Side-chain substitutions in a minibinder against FliW

The target was the flagellar assembly factor FliW from Actinomycetes: MTSTTDTPVSAPTIEFVSPIMGFAEHSAFHLVPLDEEGTLYSLRAADGTGVRLVVVAPLKFFPGYAPEIDDETVMKLDLRDATEAAVLNVVNVGDDPATATVNLLAPIVINHRTLQASQVVLVGTDLPLRAPLLAA

The starting binder had 86 residues: SKNLTKKDDAESNVYKFKLLLVQVYGDEPFEDGENRKKIFKKAKEFFGKKPDIDFKAVMKVVKEIKKEHPGELDVEKFFKDLEKRL

Folding the sequences together gives this model.
């Protein structure tokens, strides 16, 4: 049994053509599933620094969430049509885990064919930077 | 309608619960596919028996369990304790 230098079979490497806010020094992340339903992931910097983010697929949490992807992003990510785009949103962690929020203003858009991604600010919307996830 | 809102249904609570556990215990316990499957199965069973449960109570109890047992997540022991308290 030999170890390989490739990423784990179930953890594709995502290349960010523009950086995630706050993580300008990290352009490549492994997308590690945290559930079987494709709703929770860890983005882990591929450089061994231990940097990681929790991201969610938004529709189970925010069923009406339908971000419009602008032409600049379509060109930067080489999106041929909408079916190639996957959307994930960064979970903001606070002091109290029960107060976690999601950045709905700036989704991560991934071209799942090319594995290139960009975080995109949805300018001109009233979408929240800190949408509650676990509030009753 | 407060106890019957879509955000309180059993399926919604399972997804919220998984996120809550990731926030409380970190993402490392969820890297292992066997752990993910066990957590999902036990969460479905738990919330399936308790469709009207107040998720605020769930959050409080999970934080209490973590405070009392601050080590790594032991899925079997955790759910046994959760069921006992709720």
């Amino acid at each position: 049994m030999t170890s390989t230098t490739d990423t784990p079979v179930s953890a594709p490497t995502i290349e960010f053509v523009s950086p995630i806010m706050g993580f300008a020094e990290h352009s490549a992340f492994h997308l590690v599933p945290l559930d079987e339903e494709g709703t929770l992931y860890s983005l882990r910097a591929a450089d061994g620094t231990g940097v990681r983010l929790v991201v969610v697929a938004p529709l189970k949490f925010f069923p009406g969430y339908a971000p419009e992807i602008d032409d600049e992003t379509v060109m930067k990510l080489d999106l041929r049509d909408a079916t190639e785009a996957a959307v994930l949103n960064v979970v903001n962690v606070g002091d109290d885990p029960a107060t976690a929020t999601v950045n709905l203003l700036a989704p991560i858009v991934i071209n799942h064919r090319t594995l290139q991604a960009s975080q995109v600010v949805l300018v001109g919307t009233d979408l929240p930077l800190r949408a509650p996830l676990l509030a009753a | 309608s407060k106890n019957l809102t879509k955000k309180d249904d059993a399926e919604s609570n399972v997804y919220k619960f998984k996120l809550l556990l990731v926030q409380v215990y970190g993402d490392e316990p969820f890297e292992d596919g066997e752990n993910r499957k066990k957590i999902f199965k036990k969460a479905k069973e738990f919330f399936g028996k308790k469709p009207d449960i107040d998720f605020k109570a769930v959050m409080k109890v999970v934080k209490e369990i973590k405070k009392e047992h601050p080590g790594e997540l032991d899925v079997e022991k955790f759910f046994k304790d959760l069921e006992k308290r709720l």

Binder helix 1 lay across a hydrophobic surface that included target Leu34, Leu40, Phe61, Pro97 and Leu134. Helix 2 faced target Ser42, Arg44 and Arg52, helix 3 met the target's acidic Asp35 to Glu37 loop, and helix 4 reached target Asp96 and Ala98. All structures and outcomes here were computed, not measured. Each variant was compared with the reference, meaning the best design up to that point.

The first variant, p.Lys7Tyr, was predicted to be tolerated, with no real change. Neither side chain at this helix 1 position made steady contact with FliW, so the ring apparently had nothing to pack against. The starting design remained the reference.

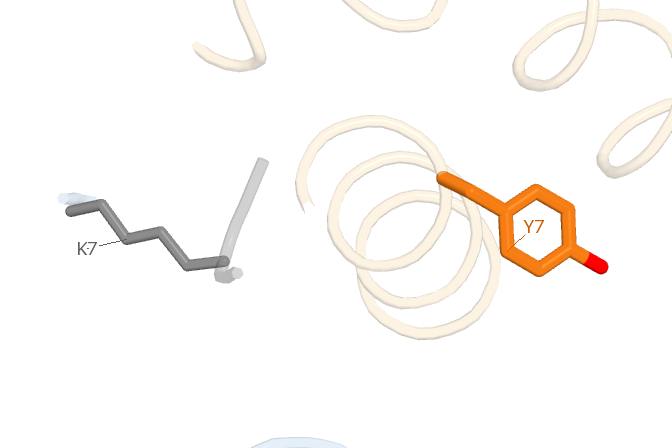
Binder p.Lys7Tyr, with the old side chain in gray overlaid on the new in orange; target residues, blue in other close-ups, are too distant to appear. Only one of the repeated predictions is pictured each time, with dashes for its possible hydrogen bonds; some don't hold up in repeat predictions, and the text doesn't count them.

In helix 3, p.Arg36Asp had a negative predicted effect and was dropped. The arginine had hydrogen-bonded to the backbone of target Pro33, rested against Leu34 and Asp35, and formed a salt bridge with Glu36. Aspartate kept none of this, and the binder shifted. Placing a carboxylate beside target Glu36 probably turned attraction into repulsion.

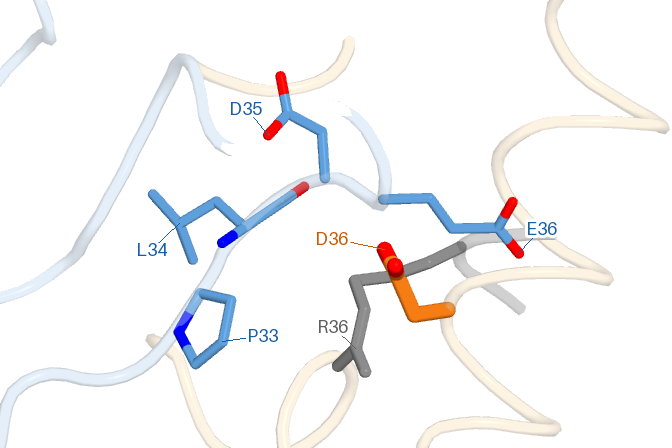
Binder p.Arg36Asp beside target Pro33, Leu34, Asp35 and Glu36.

The helix 2 substitution p.Asp27Lys was strongly disfavored by the calculation. The aspartate had hydrogen-bonded to target Ser42 and paired with both Arg44 and Arg52. The lysine variant could not be placed reliably, so its contacts were unknown, though a positive charge would be expected to sit badly between two arginines.

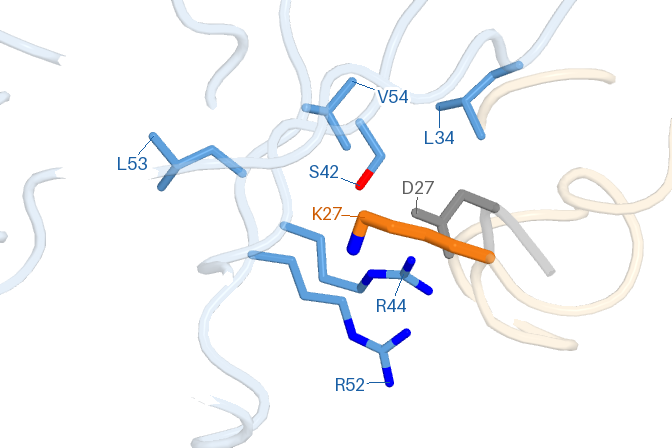
Binder p.Asp27Lys with target Leu34, Ser42, Arg44 and Arg52.

With p.Ser12Leu in helix 1 came a large predicted gain, and this variant became the reference. Serine had lacked a steady partner, and leucine only grazed target Leu134. The binder shifted, however: its Tyr15 gained packing with target Leu40 and Leu134, and its Lys16 with target Ala98, while some other contacts lapsed. The new seating may have mattered, since leucine's own contact hardly explained so large an effect.

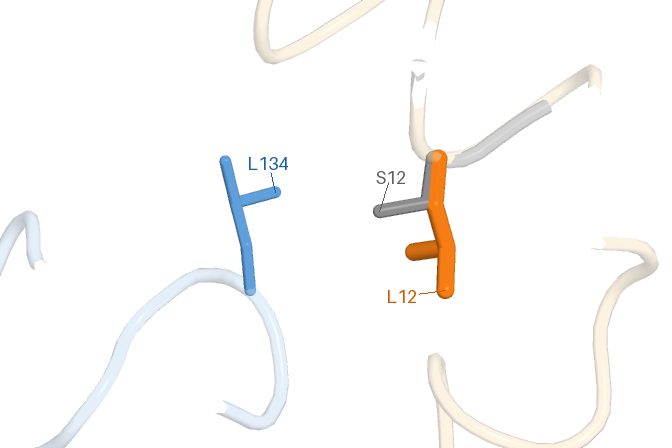
Binder p.Ser12Leu near target Leu134, with the old binder overlaid on the new pose.

The predicted effect of p.Asp8Glu was neutral, and it was not kept. It lengthened an acidic side chain in helix 1, but neither version engaged the target steadily.

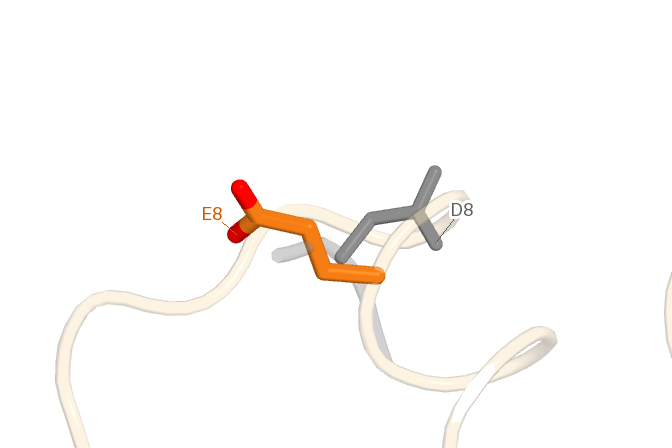
Binder p.Asp8Glu, with no target residue near enough to draw.

Further along helix 1, p.Lys16Phe gave a better predicted binder and was carried forward. Lysine had lain against target Ala98 and Leu134. Phenylalanine retained both and added Pro97 and Leu133. All four are nonpolar, so a broad, uncharged ring probably suited the patch better than a flexible chain ending in a charge.

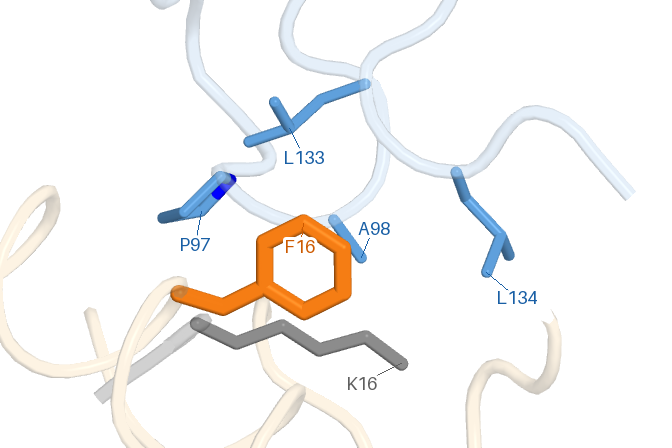
Binder p.Lys16Phe with target Pro97, Ala98, Leu133 and Leu134.

The calculation was indifferent to p.Thr5Ser, in the loop before helix 1, so the reference stood. Threonine had only brushed target Leu134, and serine made no lasting contact. That marginal touch seemed to be worth little.

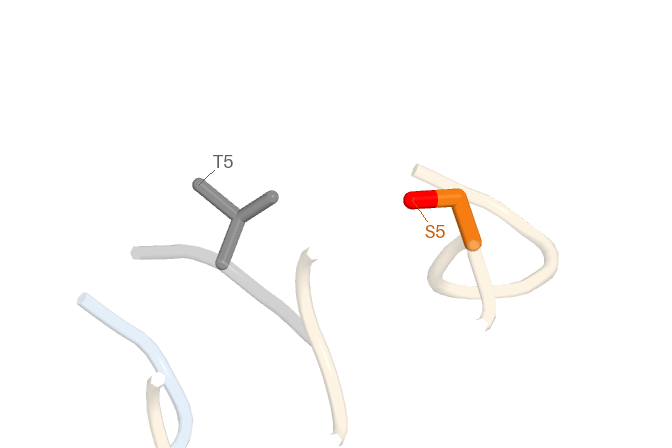
Binder p.Thr5Ser as an overlay of old and new, with no target residue in drawing range.

Back in helix 2, p.Glu31Lys was predicted to be severely damaging. Glutamate had lain along target Arg44 and formed a salt bridge with it, whereas lysine brought a positive charge to the same arginine. As at binder position 27, this basic part of FliW appeared to call for an acid.

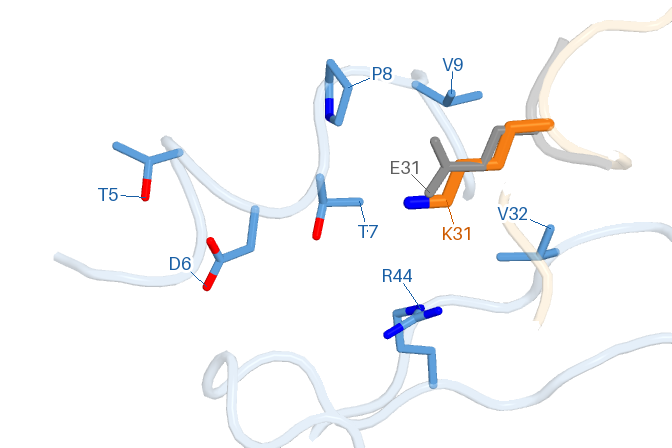
Binder p.Glu31Lys with target Val9, Val32 and Arg44 among the surrounding residues.

For p.Lys18Leu in helix 1, the predicted effect was positive, making it the new reference. Lysine had contacted target Leu40 and hydrogen-bonded to the backbone of Leu34, but by this stage no longer made its original salt bridges. Leucine gave up the hydrogen bond and packed against target Asp35 and Leu40, while binder Leu12 reached target Phe61 and binder Leu19 reached target Pro97. Nonpolar packing plausibly served better here than a charge without a salt-bridge partner.

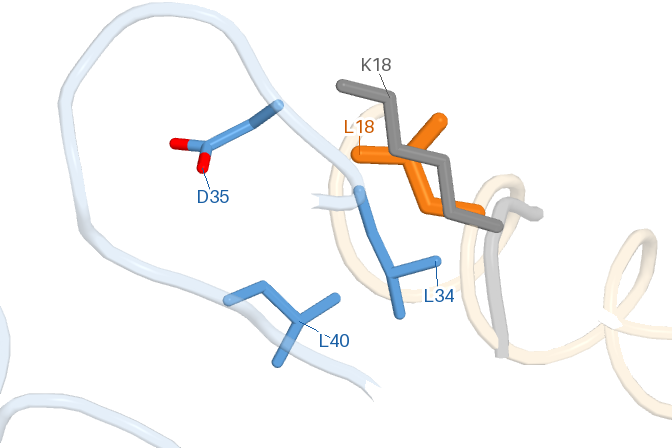
Binder p.Lys18Leu beside target Leu34, Asp35 and Leu40.

The variant p.Phe30Glu produced a large predicted loss. The helix 2 phenylalanine had covered target Leu34, whereas glutamate found no steady partner. The salt bridge from binder Glu28 to target Arg52 also disappeared, although one formed between binder Lys44 and target Glu37. Despite its acidic neighbors, this position seemed to be there for hydrophobic contact.

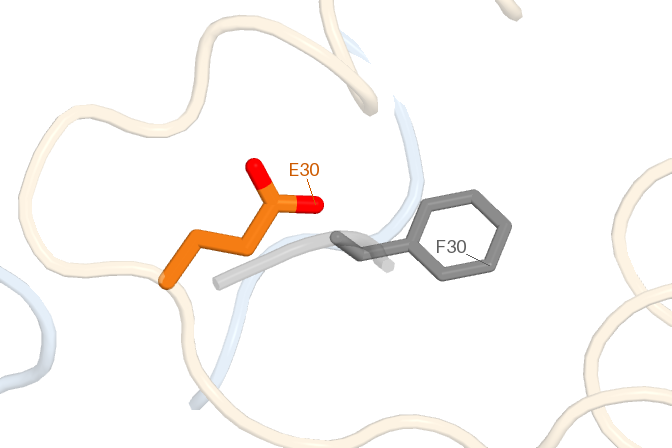
Binder p.Phe30Glu, old overlaid on new, with no target residue close enough to show.

In helix 1, p.Glu11Trp was predicted to be tolerated but offered no advantage, and was not retained. Glutamate had paired with target Lys60 while sitting near the like charge of Glu37. Tryptophan instead lay against target Lys60 and Phe61, and binder Asp27 and Glu28 lost their salt bridges to target Arg52. Added packing and relief from repulsion may have balanced the lost ion pairs.

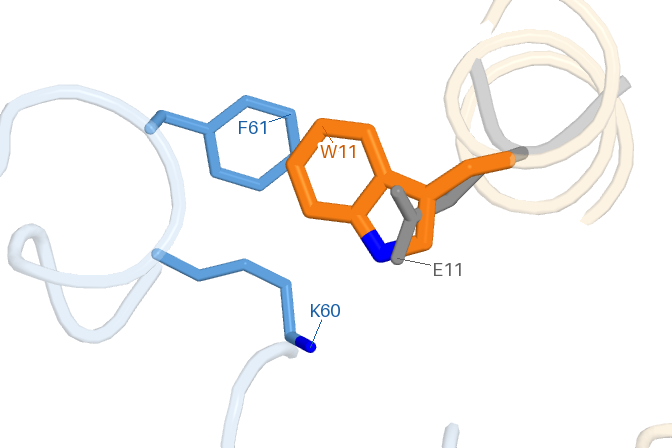
Binder p.Glu11Trp with target Lys60 and Phe61.

The helix 3 variant p.Phe40Arg was a poorer predicted binder. Phenylalanine had rested across target Asp35, Glu36 and Glu37. Arginine exchanged that packing for salt bridges to Asp35 and Glu37, while binder Tyr15 and Leu18 lost their contacts with target Asp35. Exposed salt bridges compete with water, which may be why matching the loop's charge did not repay the lost fit.

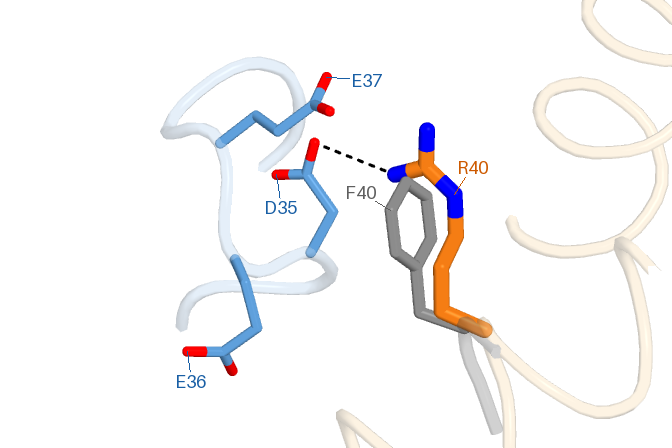
Binder p.Phe40Arg with target Asp35, Glu36 and Glu37.

On the same helix, p.Arg36Glu had a strongly negative predicted effect. The new glutamate touched target Leu34 and Asp35 and hydrogen-bonded to the loop's backbone, but it replaced arginine's salt bridge to target Glu36 with a like-charge pairing. Both acids tried here therefore pointed to repulsion, though the contacts did not explain why glutamate's setback was larger.

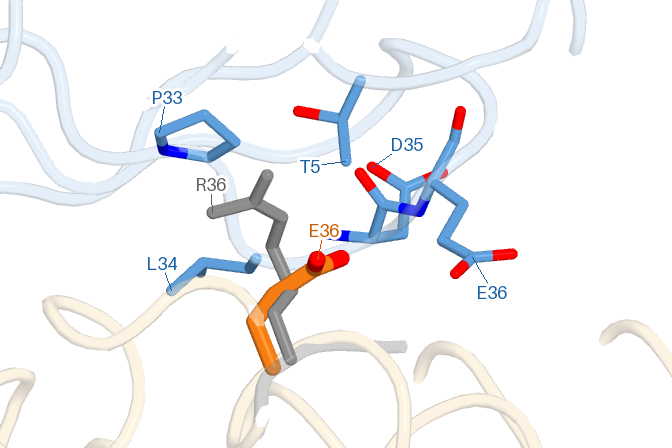
Binder p.Arg36Glu near target Pro33, Leu34, Asp35 and Glu36.

With p.Phe40Tyr there was no clear predicted gain or loss, and phenylalanine stayed. Tyrosine covered the same target residues, Asp35 through Glu37. Taken with the arginine variant, this suggested that the aromatic ring was what counted and that a hydroxyl added little.

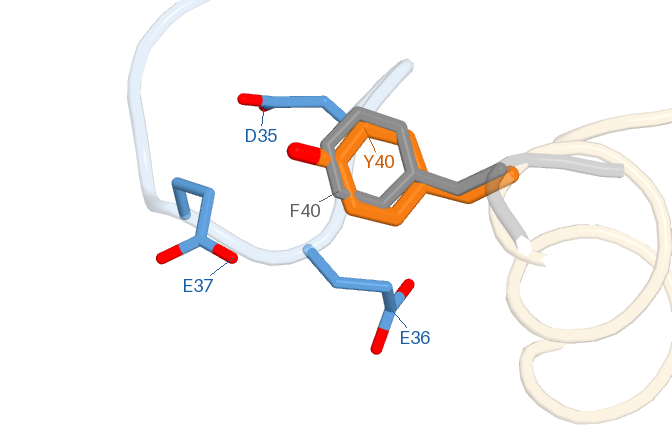
Binder p.Phe40Tyr alongside target Asp35, Glu36 and Glu37.

The substitution p.Phe16Trp came out level in the calculation and was not adopted. Tryptophan kept the packing against target Pro97, Ala98 and Leu134 and added a hydrogen bond to Asp96, but lost Leu133. Binder Leu20 and Phe55 also came away from target Pro97. Either ring seemed to suit the patch, with the larger one merely trading contacts.

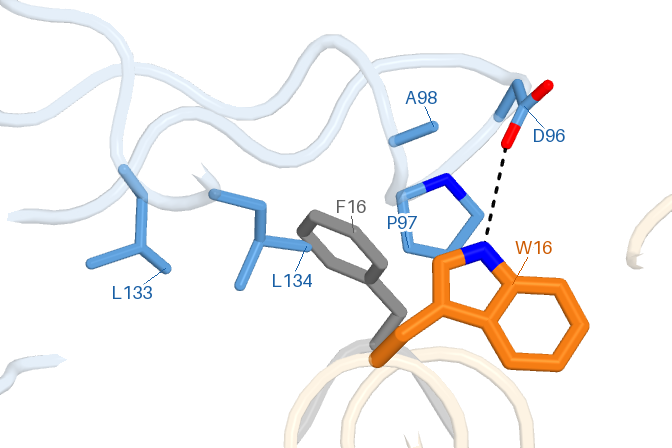
Binder p.Phe16Trp with target Asp96, Pro97, Ala98, Leu133 and Leu134.

In helix 2, p.Asp27Trp made a far poorer predicted binder. Tryptophan spread over target Leu34, Ser42, Arg52 and Val54, but forfeited aspartate's hydrogen bond to Ser42 and its salt bridges to Arg44 and Arg52. Binder Glu28 lost its pairing with target Arg52 too. Together with the lysine result, this implied a need for a carboxylate that extra bulk could not meet.

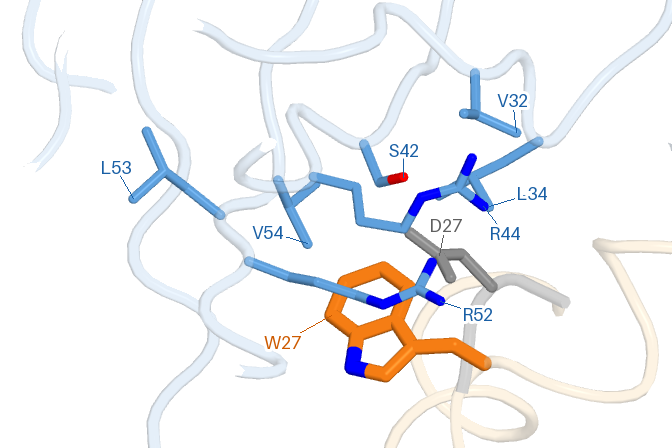
Binder p.Asp27Trp with target Leu34, Ser42, Arg44, Arg52 and Val54.

The best design overall was p.Ser12Leu/p.Lys16Phe/p.Lys18Leu, a far better predicted binder than the start, with a confidently modelled interface: SKNLTKKDDAELNVYFFLLLLVQVYGDEPFEDGENRKKIFKKAKEFFGKKPDIDFKAVMKVVKEIKKEHPGELDVEKFFKDLEKRL

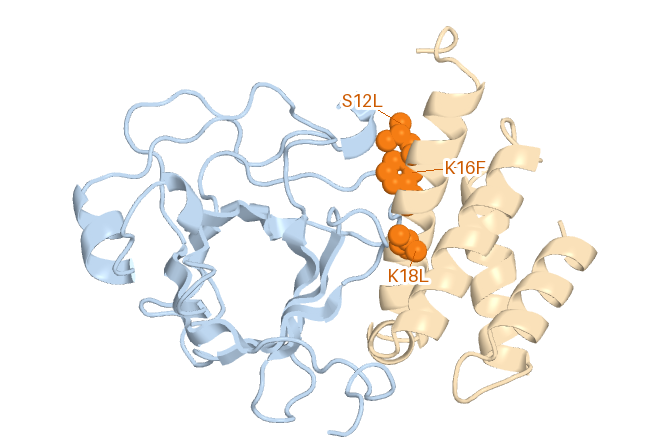
The whole final complex, with FliW in pale blue, the binder in pale orange and the side chains changed from the start as orange spheres.

Against FliW, the predictions favored a largely hydrophobic face on binder helix 1: leucine at 12 near target Phe61, an aromatic ring at 16 against target Pro97, Ala98 and Leu134, and leucine at 18 on target Leu40. Binder Tyr15, Leu19 and Val22 also lined that face, but were never varied. Elsewhere the calculation preferred binder Asp27 and Glu31 opposite the target's Arg44 and Arg52 patch, binder Phe30 on target Leu34, binder Arg36 paired with target Glu36, and phenylalanine or tyrosine at 40 across the acidic loop. The changes tried at binder positions 5, 7, 8 and 11 mattered little. The things to avoid, by these predictions, were like charges facing the target's arginines or Glu36, bulk in place of the acid at 27, and charge in place of the rings at 30 and 40, even where a new salt bridge could form.